# Design review: a nanobody against 5-formyltetrahydrofolate cyclo-ligase

Target, 5-formyltetrahydrofolate cyclo-ligase from a Saprospiraceae bacterium: MGAIENNNALKKSMRRYFRQLRDAMAPEEKTRAEAAICLQLKETLLTWKARRIHTFLPMDEEVNIWPVIRWALGAGIELSVPKTLADRKLEHLVLKDPDDLASGVFGTSHPRVEIIDSGPYDVILVPGLAFDPQGNRLGYGAGYYDHFLVDHPSAIKVGICFAEQIADFVPHDAHDIPVDTVISELGLYSDQIH

Starting nanobody, numbered sequentially along the chain: QVQLVESGGGLVQPGGSLRLSCAASGFTLSRYSSGWFRQDPGKEREFVAALLKVRGFKAYADSVKGRFTISRDNAKNTLYLQMNNPKPEDTAVYYCARLGSSPQKHDRGNSNYWGQGTQVTVSS

The two are predicted to dock like this:
């Protein structure tokens, strides 16, 4: 029987660290980074000819990808977004009117008109506190995306983060679902720094 | 080949101190995240402390924060765990680790390297 490690305390410490690091970004630096991320994301979605995308709706400190969300709707791309439910569950709703949202739990938002869309999706945009070059993701600790992503093995999973949120190592447990690639202001793929 | 060799374990009294060492060979310790885990028989290895490559951030489990200190001597390629004010609950086999992720994009999991472990016993 090989070694089985418990990473819970390490993950907790890293979540605290990366949240503080992200939240401490200077506003001008954050704005520049978000513009670069949105440009890269738009180009990537066009290159992949993505037609059905699941996206998070950015919270205050997350990368503001609203410009890409609005562009995608205007381009005729089908968008679905999460509604946060109890017990680590997400319900997935069609986004038709980005200006007609209702408030949900934990300060989240979701479409006021609730039309369920369970997929499949071509691309899923995934938030997180940290990512590593192999696609391991440090989430917010509640497991919502791991529960969601396990049901969508064929979708391309794209982590969205600032470059400062890229680490050489993110702890991975058996239930954690990695992303396929990460976009930051440094580009679609960040080389491991040595 | 990557090797990690722990030393410095033994018997210590509550309120005393003990310093664990982990001599690394086959790689440059400062180029990786590294840390200490501990294990009771029949249980998972639990995190104690890590020195992350990103900005040199030192992570600690809440149970040891303020009592244990992780550090590294680059000239000796050695990782340390200074254990101050140990408690009987700190009794365990302590393992040094080089922390890493699988290099293949589609593989899942971490690709950690472990030492053989060193026993620390805090008298009750």
């Amino acid at each position: 029987m090989g070694a089985i490690e418990n990473n819970n305390a390490l993950k907790k410490s890293m979540r605290r660290y990366f949240r503080q690091l992200r939240d401490a970004m200077a506003p001008e630096e954050k704005t520049r980074a978000e513009a670069a991320i949105c440009l890269q994301l738009k180009e990537t979605l066009l290159t992949w000819k993505a037609r059905r995308i699941h996206t998070f709706l950015p919270m205050d400190e997350e990368v503001n990808i609203w410009p890409v969300i609005r562009w995608a709707l205007g381009a005729g791309i089908e968008l679905s977004v999460p509604k946060t439910l109890a017990d680590r569950k997400l319900e997935h709703l069609v986004l038709k009117d980005p200006d007609d949202l209702a408030s949900g739990v934990f300060g989240t938002s979701h479409p006021r008109v609730e039309i369920i869309d369970s997929g499949p999706y071509d691309v899923i945009l995934v938030p997180g506190l940290a990512f590593d070059p192999q696609g391991n993701r440090l989430g917010y600790g509640a497991g919502y995306y791991d529960h969601f992503l396990v049901d969508h093995p064929s979708a391309i999973k794209v982590g969205i983060c600032f470059a400062e949120q890229i680490a050489d190592f993110v702890p991975h447990d058996a239930h954690d679902i990695p992303v396929d690639t990460v976009i930051s202001e440094l580009g679609l793929y960040s080389d491991q720094i040595h | 080949q990557v090797q990690l060799v722990e030393s410095g374990g033994g018997l210590v009294q509550p309120g005393g101190s003990l310093r664990l060492s982990c001599a690394a060979s086959g790689f440059t310790l400062s180029r990786y995240s590294s840390g200490w885990f501990r294990q009771d028989p029949g249980k998972e290895r639990e995190f104690v402390a890590a020195l992350l490559k990103v900005r040199g951030f030192k992570a600690y489990a809440d149970s040891v924060k303020g009592r244990f200190t992780i550090s590294r001597d680059n000239a000796k390629n050695t990782l340390y765990l200074q254990m101050n004010n140990p408690k009987p609950e700190d009794t365990a086999v302590y393992y040094c680790a080089r922390l890493g992720s699988s290099p293949q994009k589609h593989d899942r999991g971490n690709s950690n390297y472990w030492g053989q472990g060193t026993q620390v016993t805090v008298s009750s």

Every structure and binding effect described here was computed, and none was measured.

## 1. Leu52Phe and Gly109Ser

Under Leu52Phe and Gly109Ser, the binder's predicted affinity hardly moved. In CDR2, Leu52 had rested against the target's Met14, and the larger phenylalanine also reached Leu10 and Phe169 on the same hydrophobic patch. In CDR3, Ser109 made a backbone hydrogen bond to the target's His172, which glycine had only grazed.

The binder's Arg108 and Asn110 also gained hydrogen bonds to His172, but Asn110 lost its contacts with the target's Phe169, Val170 and Pro171. Gains and losses may have cancelled. The starting sequence remained the working design.

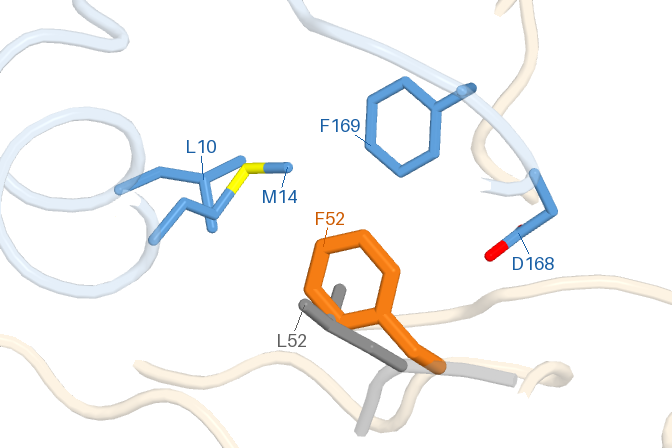
Leu52Phe beside the target's Leu10, Met14, Asp168 and Phe169, with the old side chain in gray, the new one in orange and target residues in blue. In every panel, a dashed line is a polar contact in that particular model; the text follows the consensus of the predictions, so the two can differ.

## 2. Leu52Gly

The Leu52Gly variant, modelled in complex with the target, appeared to be a far weaker binder. Glycine gave up the leucine's contact with the target's Met14 and found no lasting replacement. The binder's Phe57 picked up Met14, among other rearrangements, while its Arg55 came away from the target's Leu21. Removing the side chain probably left a gap over the hydrophobic patch that leucine or phenylalanine could cover. The mutation was dropped.

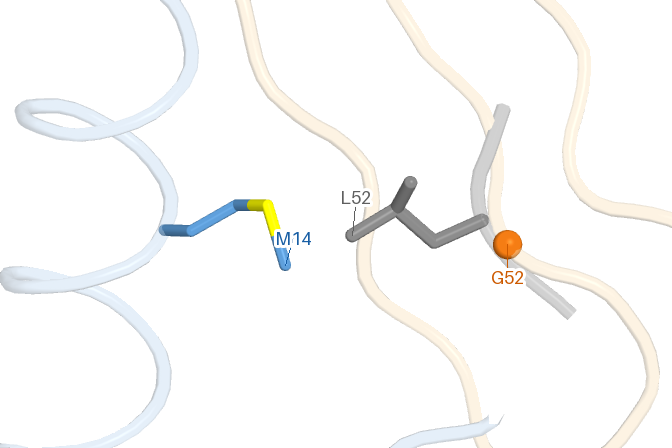
Leu52Gly beside the target's Met14.

## 3. Arg55His and Ser111Asn

With Arg55His and Ser111Asn, predicted binding came out stronger than for the working design. Arg55, in CDR2, had lain against the target's Leu21 and formed a salt bridge with Glu164. Histidine gave up both interactions and settled against the target's Tyr17 and Glu164, while the binder's Phe57 gained contact with the target's Ser13. In CDR3, position 111 had no persistent target contact as either residue, and the binder's Asn110 lost the target's Phe169, Val170 and Pro171.

A compact ring may suit the surface beside Tyr17 better than a long, flexible arginine, but neither mutation was tested alone, so the credit could not be divided. Both entered the working design.

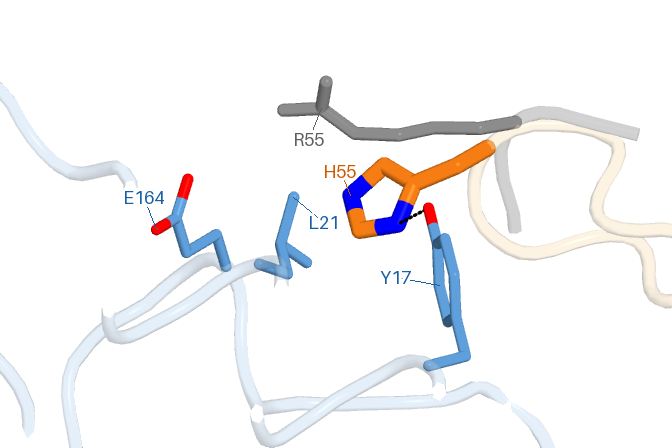
Arg55His among the target's Tyr17, Leu21 and Glu164.

## 4. Leu99Phe

Following Leu99Phe, the binder was predicted to bind more weakly. This CDR3 leucine had sat against the target's Phe169, and phenylalanine kept that contact while reaching Leu10 as well. Further along the loop, new hydrogen bonds formed to the target's His172.

However, the binder's His55 and Phe57 lost the target's Tyr17 and Ser13, respectively, and its Asp62 lost a salt bridge with the target's Arg16. All three partners lie on one helix, so the bulkier ring may have nudged the binder away from it. Leu99 was kept.

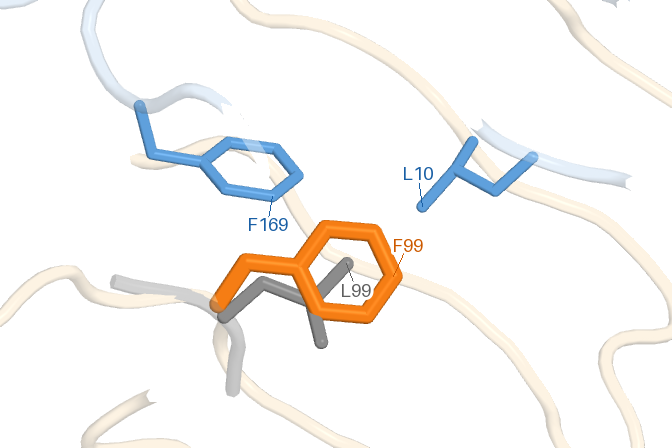
Leu99Phe beside the target's Leu10 and Phe169.

## 5. Pro103Ser

With Pro103Ser present, the binder's modelled hold on the target stayed about the same. Proline and serine alike only brushed the target's Gln134, and no other contact changed. This CDR3 position seemed to need neither proline's rigidity nor serine's hydroxyl. The working design was unchanged.

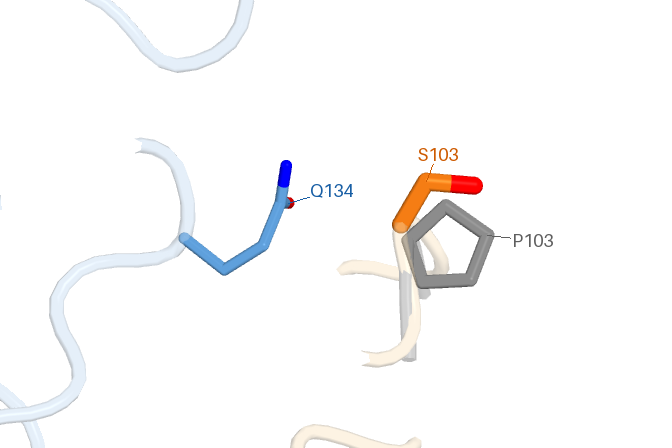
Pro103Ser near the target's Gln134.

## 6. Gly100Val

The binder was modified through Gly100Val, and its predicted affinity held roughly steady. Valine, like glycine, made only marginal contact with the target's Phe169. The surrounding CDR3 contacts shifted: the binder's Asn110 regained the target's Phe169 and Pro171, while Ser101 lost its hydrogen bond to the target's Asn136 and Arg108 left the target's Pro178. Framework Arg45 also lost a backbone hydrogen bond to the target's Ile4. The exchange brought no evident benefit, and valine was not adopted.

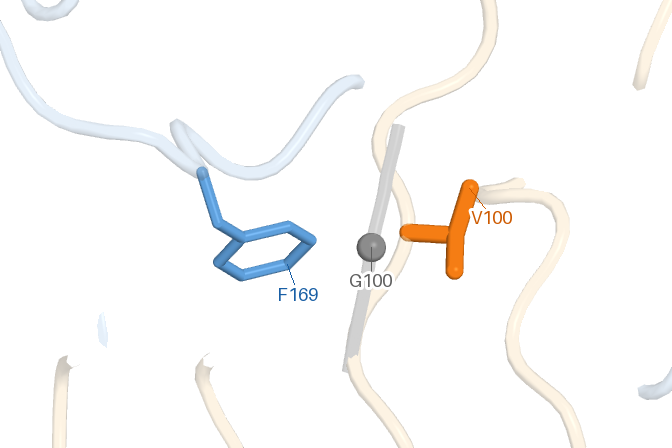
Gly100Val near the target's Phe169.

## 7. Ala50Ile

Under Ala50Ile, predicted affinity moved sharply downward. Ala50, at the start of CDR2, had scarcely reached the target's Leu10, whereas isoleucine pressed against it. Meanwhile, framework Phe37 lost the target's Glu5, and framework Glu44 lost both its packing and its hydrogen bond with the target's Asn6.

Although the new contact paired two hydrophobic side chains, there was probably too little room for it, and the extra bulk may have displaced the target's N-terminal segment from the framework. Ala50 stayed.

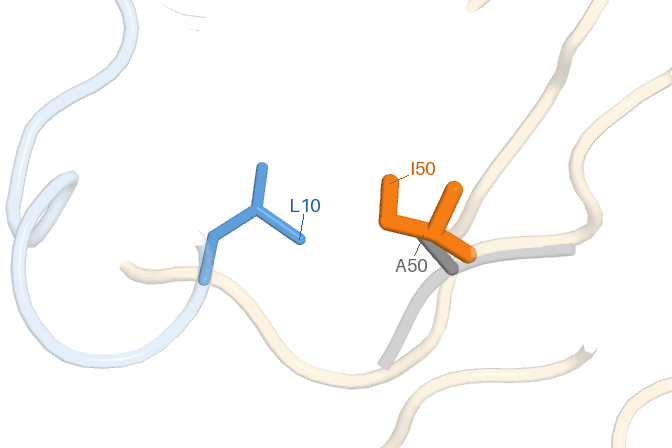
Ala50Ile beside the target's Leu10.

## 8. Pro103Ser and Gly109Asp

The variant carrying Pro103Ser and Gly109Asp appeared in the model to be a weaker binder. Both CDR3 positions remained at the fringe, 103 near the target's Gln134 and 109 near its His172. The binder's Arg108 and Asn110, however, lost their packing against the target's Pro178 and His172, respectively.

Pro103Ser alone had been neutral on this same working design, which pointed to the aspartate. Since serine at 109 had been tolerated in trial 1, albeit alongside another mutation, aspartate's charge or greater size may have unsettled the loop. Neither mutation was retained.

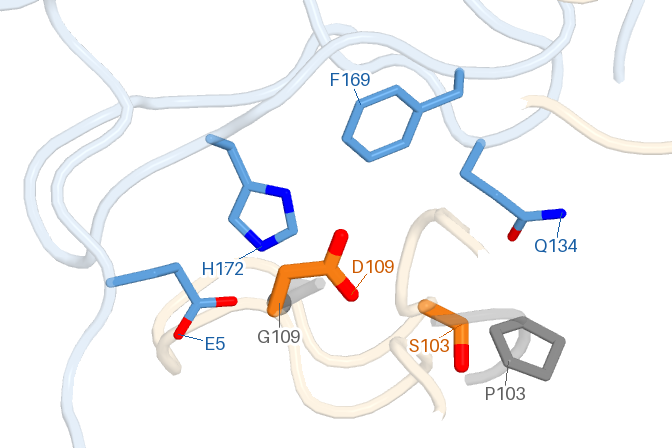
Gly109Asp and Pro103Ser with the target's Glu5, Gln134, Phe169 and His172.

## 9. Ala50Pro

With Ala50Pro, predicted binding came out far weaker than for the working design. Alanine had lightly touched the target's Leu10, but the proline variant could not be placed reliably on the target, so contacts could not explain the result. Proline restricts the backbone and lacks an amide hydrogen, and it may have distorted the strand leading into CDR2. Together with trial 7, this suggested a site with little tolerance for changes in size or shape. Alanine was again kept.

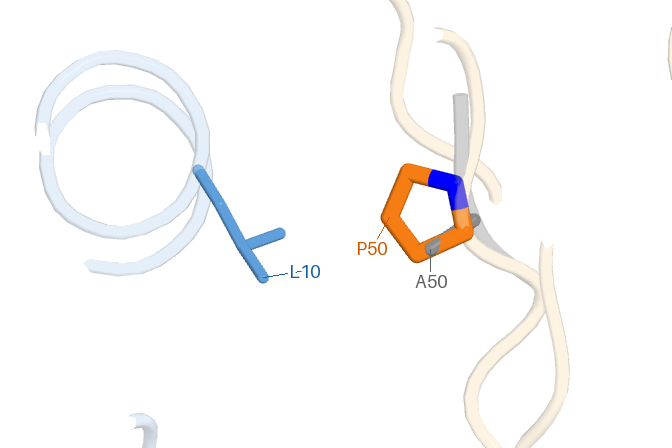
Ala50Pro and the target's Leu10.

## 10. Asn112Tyr

Following Asn112Tyr, the binder was predicted to bind more strongly. Near the end of CDR3, Asn112 had hydrogen-bonded to the target's Glu5. Tyrosine instead lay against Glu5 and Phe169 and formed a hydrogen bond to the target's Asn7. Nearby, framework Trp114 gained contact with the target's Ile4.

Tyrosine offers both a broad ring and a polar tip, which plausibly suited a place where the target's polar N-terminal segment meets Phe169. The mutation joined Arg55His and Ser111Asn in the working design.

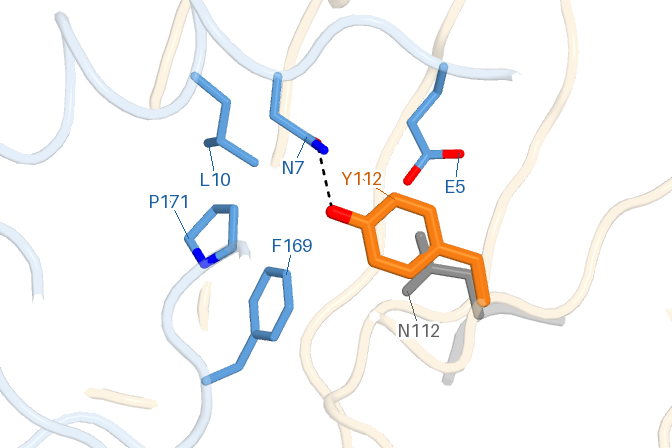
Asn112Tyr among the target's Glu5, Asn7, Leu10, Phe169 and Pro171.

## 11. Gly100Val

With Gly100Val placed in the updated working design, the binder's predicted hold loosened. Valine again only skimmed the target's Phe169. The binder's Arg108 and Gly109 gained hydrogen bonds, but Asn110 lost its bond to the target's Glu5 and its contacts with His172.

The same mutation had been neutral before Tyr112 arrived. With tyrosine now against Phe169, the loop may have had less freedom to accommodate a branched residue. Gly100 was retained.

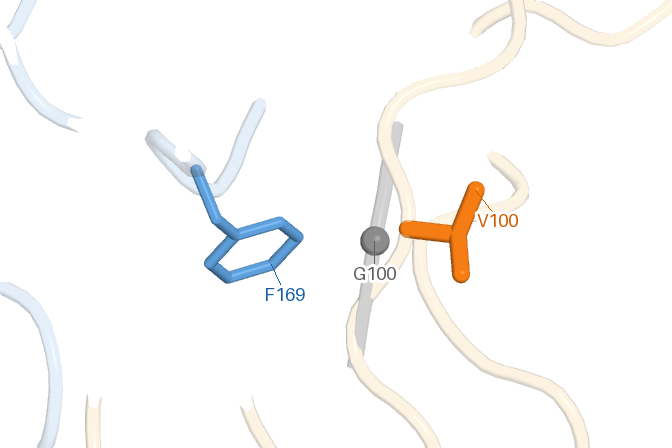
Gly100Val beside the target's Phe169.

## 12. Val54Ser

The binder was altered through Val54Ser, and its computed affinity remained about level. In CDR2, valine had contacted the target's Phe18 and Ala167. Serine kept Ala167, let go of Phe18 and hydrogen-bonded to both the backbone and side chain of the target's Asp168. The binder's His55 took up contact with Phe18.

Hydrogen bonds at an exposed site compete with water, so these may have merely offset the lost hydrophobic contact. Val54 remained in the working design.

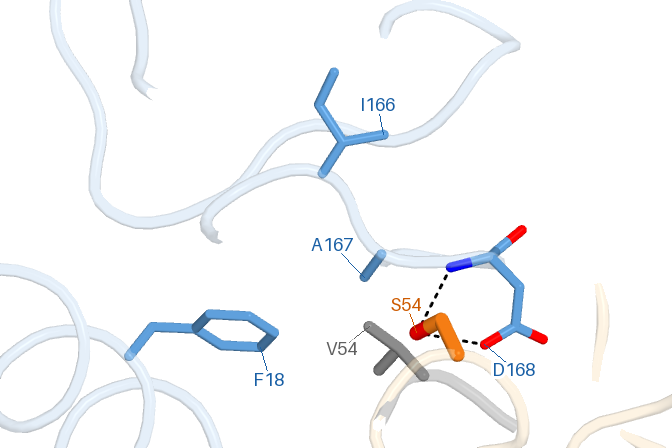
Val54Ser among the target's Phe18, Ile166, Ala167 and Asp168.

## 13. Leu99Phe and Lys105Arg

Under Leu99Phe and Lys105Arg, predicted affinity moved downward. Phe99 again added the target's Leu10 to the existing Phe169 contact. Arg105, also in CDR3, stayed as remote from the target's Asp180 as lysine had been, forming no salt bridge. No contacts were lost, so they did not explain the decline. Trial 4 made Phe99 the likelier cause, although Arg105 was never tested alone. Both were set aside.

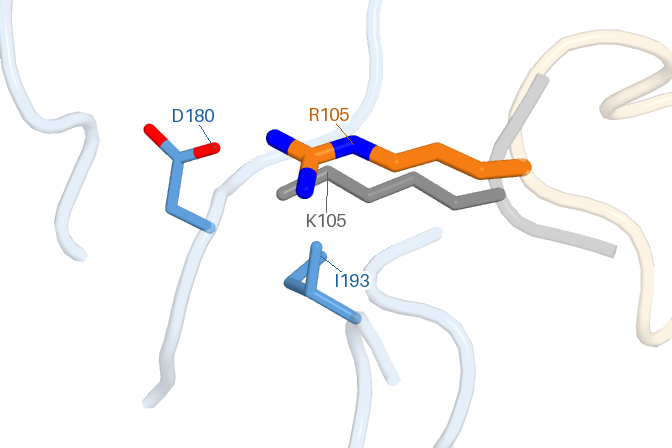
Lys105Arg near the target's Asp180 and Ile193.

## 14. Pro103Ser

The Pro103Ser variant, now modelled with Tyr112 present, seemed no different as a binder. As in trial 5, either residue made only glancing contact with the target's Gln134, and the rest of the interface was undisturbed. Proline stayed.

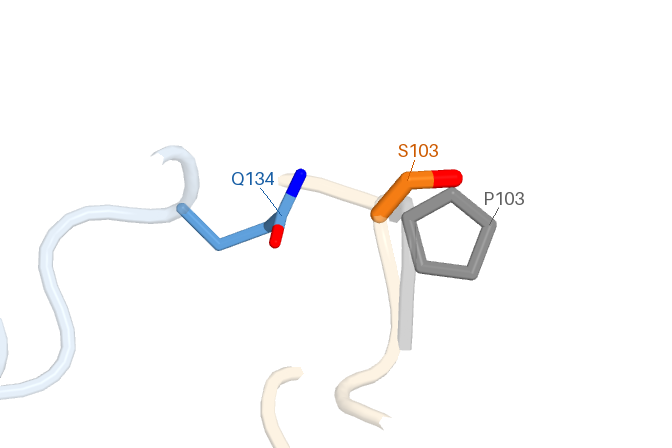
Pro103Ser beside the target's Gln134.

## 15. Leu52Ile and Leu99Phe

With Leu52Ile and Leu99Phe, predicted binding came out weaker than for the working design. Isoleucine, which branches closer to the backbone than leucine, lost the target's Met14 and only grazed its Leu10 and Asp168. The binder's Phe57 picked up Met14, as in trial 2, and Phe99 once more touched the target's Leu10 and Phe169. Because Leu99Phe had been unfavorable on its own, the isoleucine's share was uncertain. Neither mutation was carried forward.

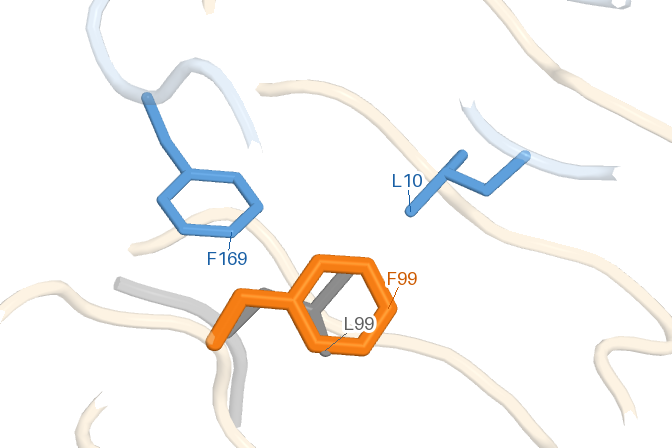
Leu99Phe with the target's Leu10 and Phe169.

## The final design

The best design overall came from trial 10 and carried Arg55His, Ser111Asn and Asn112Tyr. It was predicted to bind better than the starting nanobody, with a confidently modelled interface.

Final sequence: QVQLVESGGGLVQPGGSLRLSCAASGFTLSRYSSGWFRQDPGKEREFVAALLKVHGFKAYADSVKGRFTISRDNAKNTLYLQMNNPKPEDTAVYYCARLGSSPQKHDRGNNYYWGQGTQVTVSS

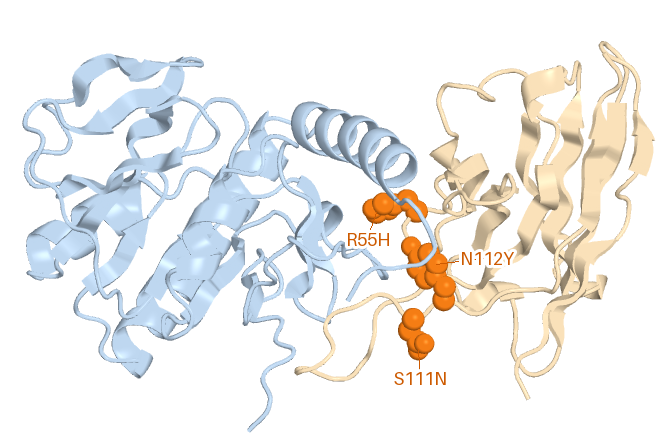
The whole final complex, with the target in pale blue, the binder in pale orange and the side chains that differ from the start as orange spheres.

## What the target wants from a binder

The predictions favored covering the target's hydrophobic patch with side chains of the right size: leucine at binder position 52 against Met14, leucine at 99 against Phe169, and a small alanine at 50 near Leu10. Tyrosine at 112, linking the target's Glu5, Asn7 and Phe169, gave the only gain traceable to a single mutation. Histidine at 55, beside the target's Tyr17, was favored together with Asn111.

The modelled interface also rested on binder residues that were never varied. Framework Phe37, Glu44, Arg45 and Trp114 held the target's N-terminal segment, while Phe47, Phe57 and Asp62 lined the following helix. Polar Ser33, Ser101, Arg108 and Asn110 supplied hydrogen bonds around the target's Asp168, Asn136 and His172.

The predictions argued against glycine at binder position 52, isoleucine or proline at 50, phenylalanine at 99, valine at 100 once Tyr112 was present, and probably aspartate at 109. Serine was tolerated at 54 and 103 without benefit. No variant that added packing against the target's Leu10 improved predicted binding, so the models favored preserving the existing fit there over adding bulk.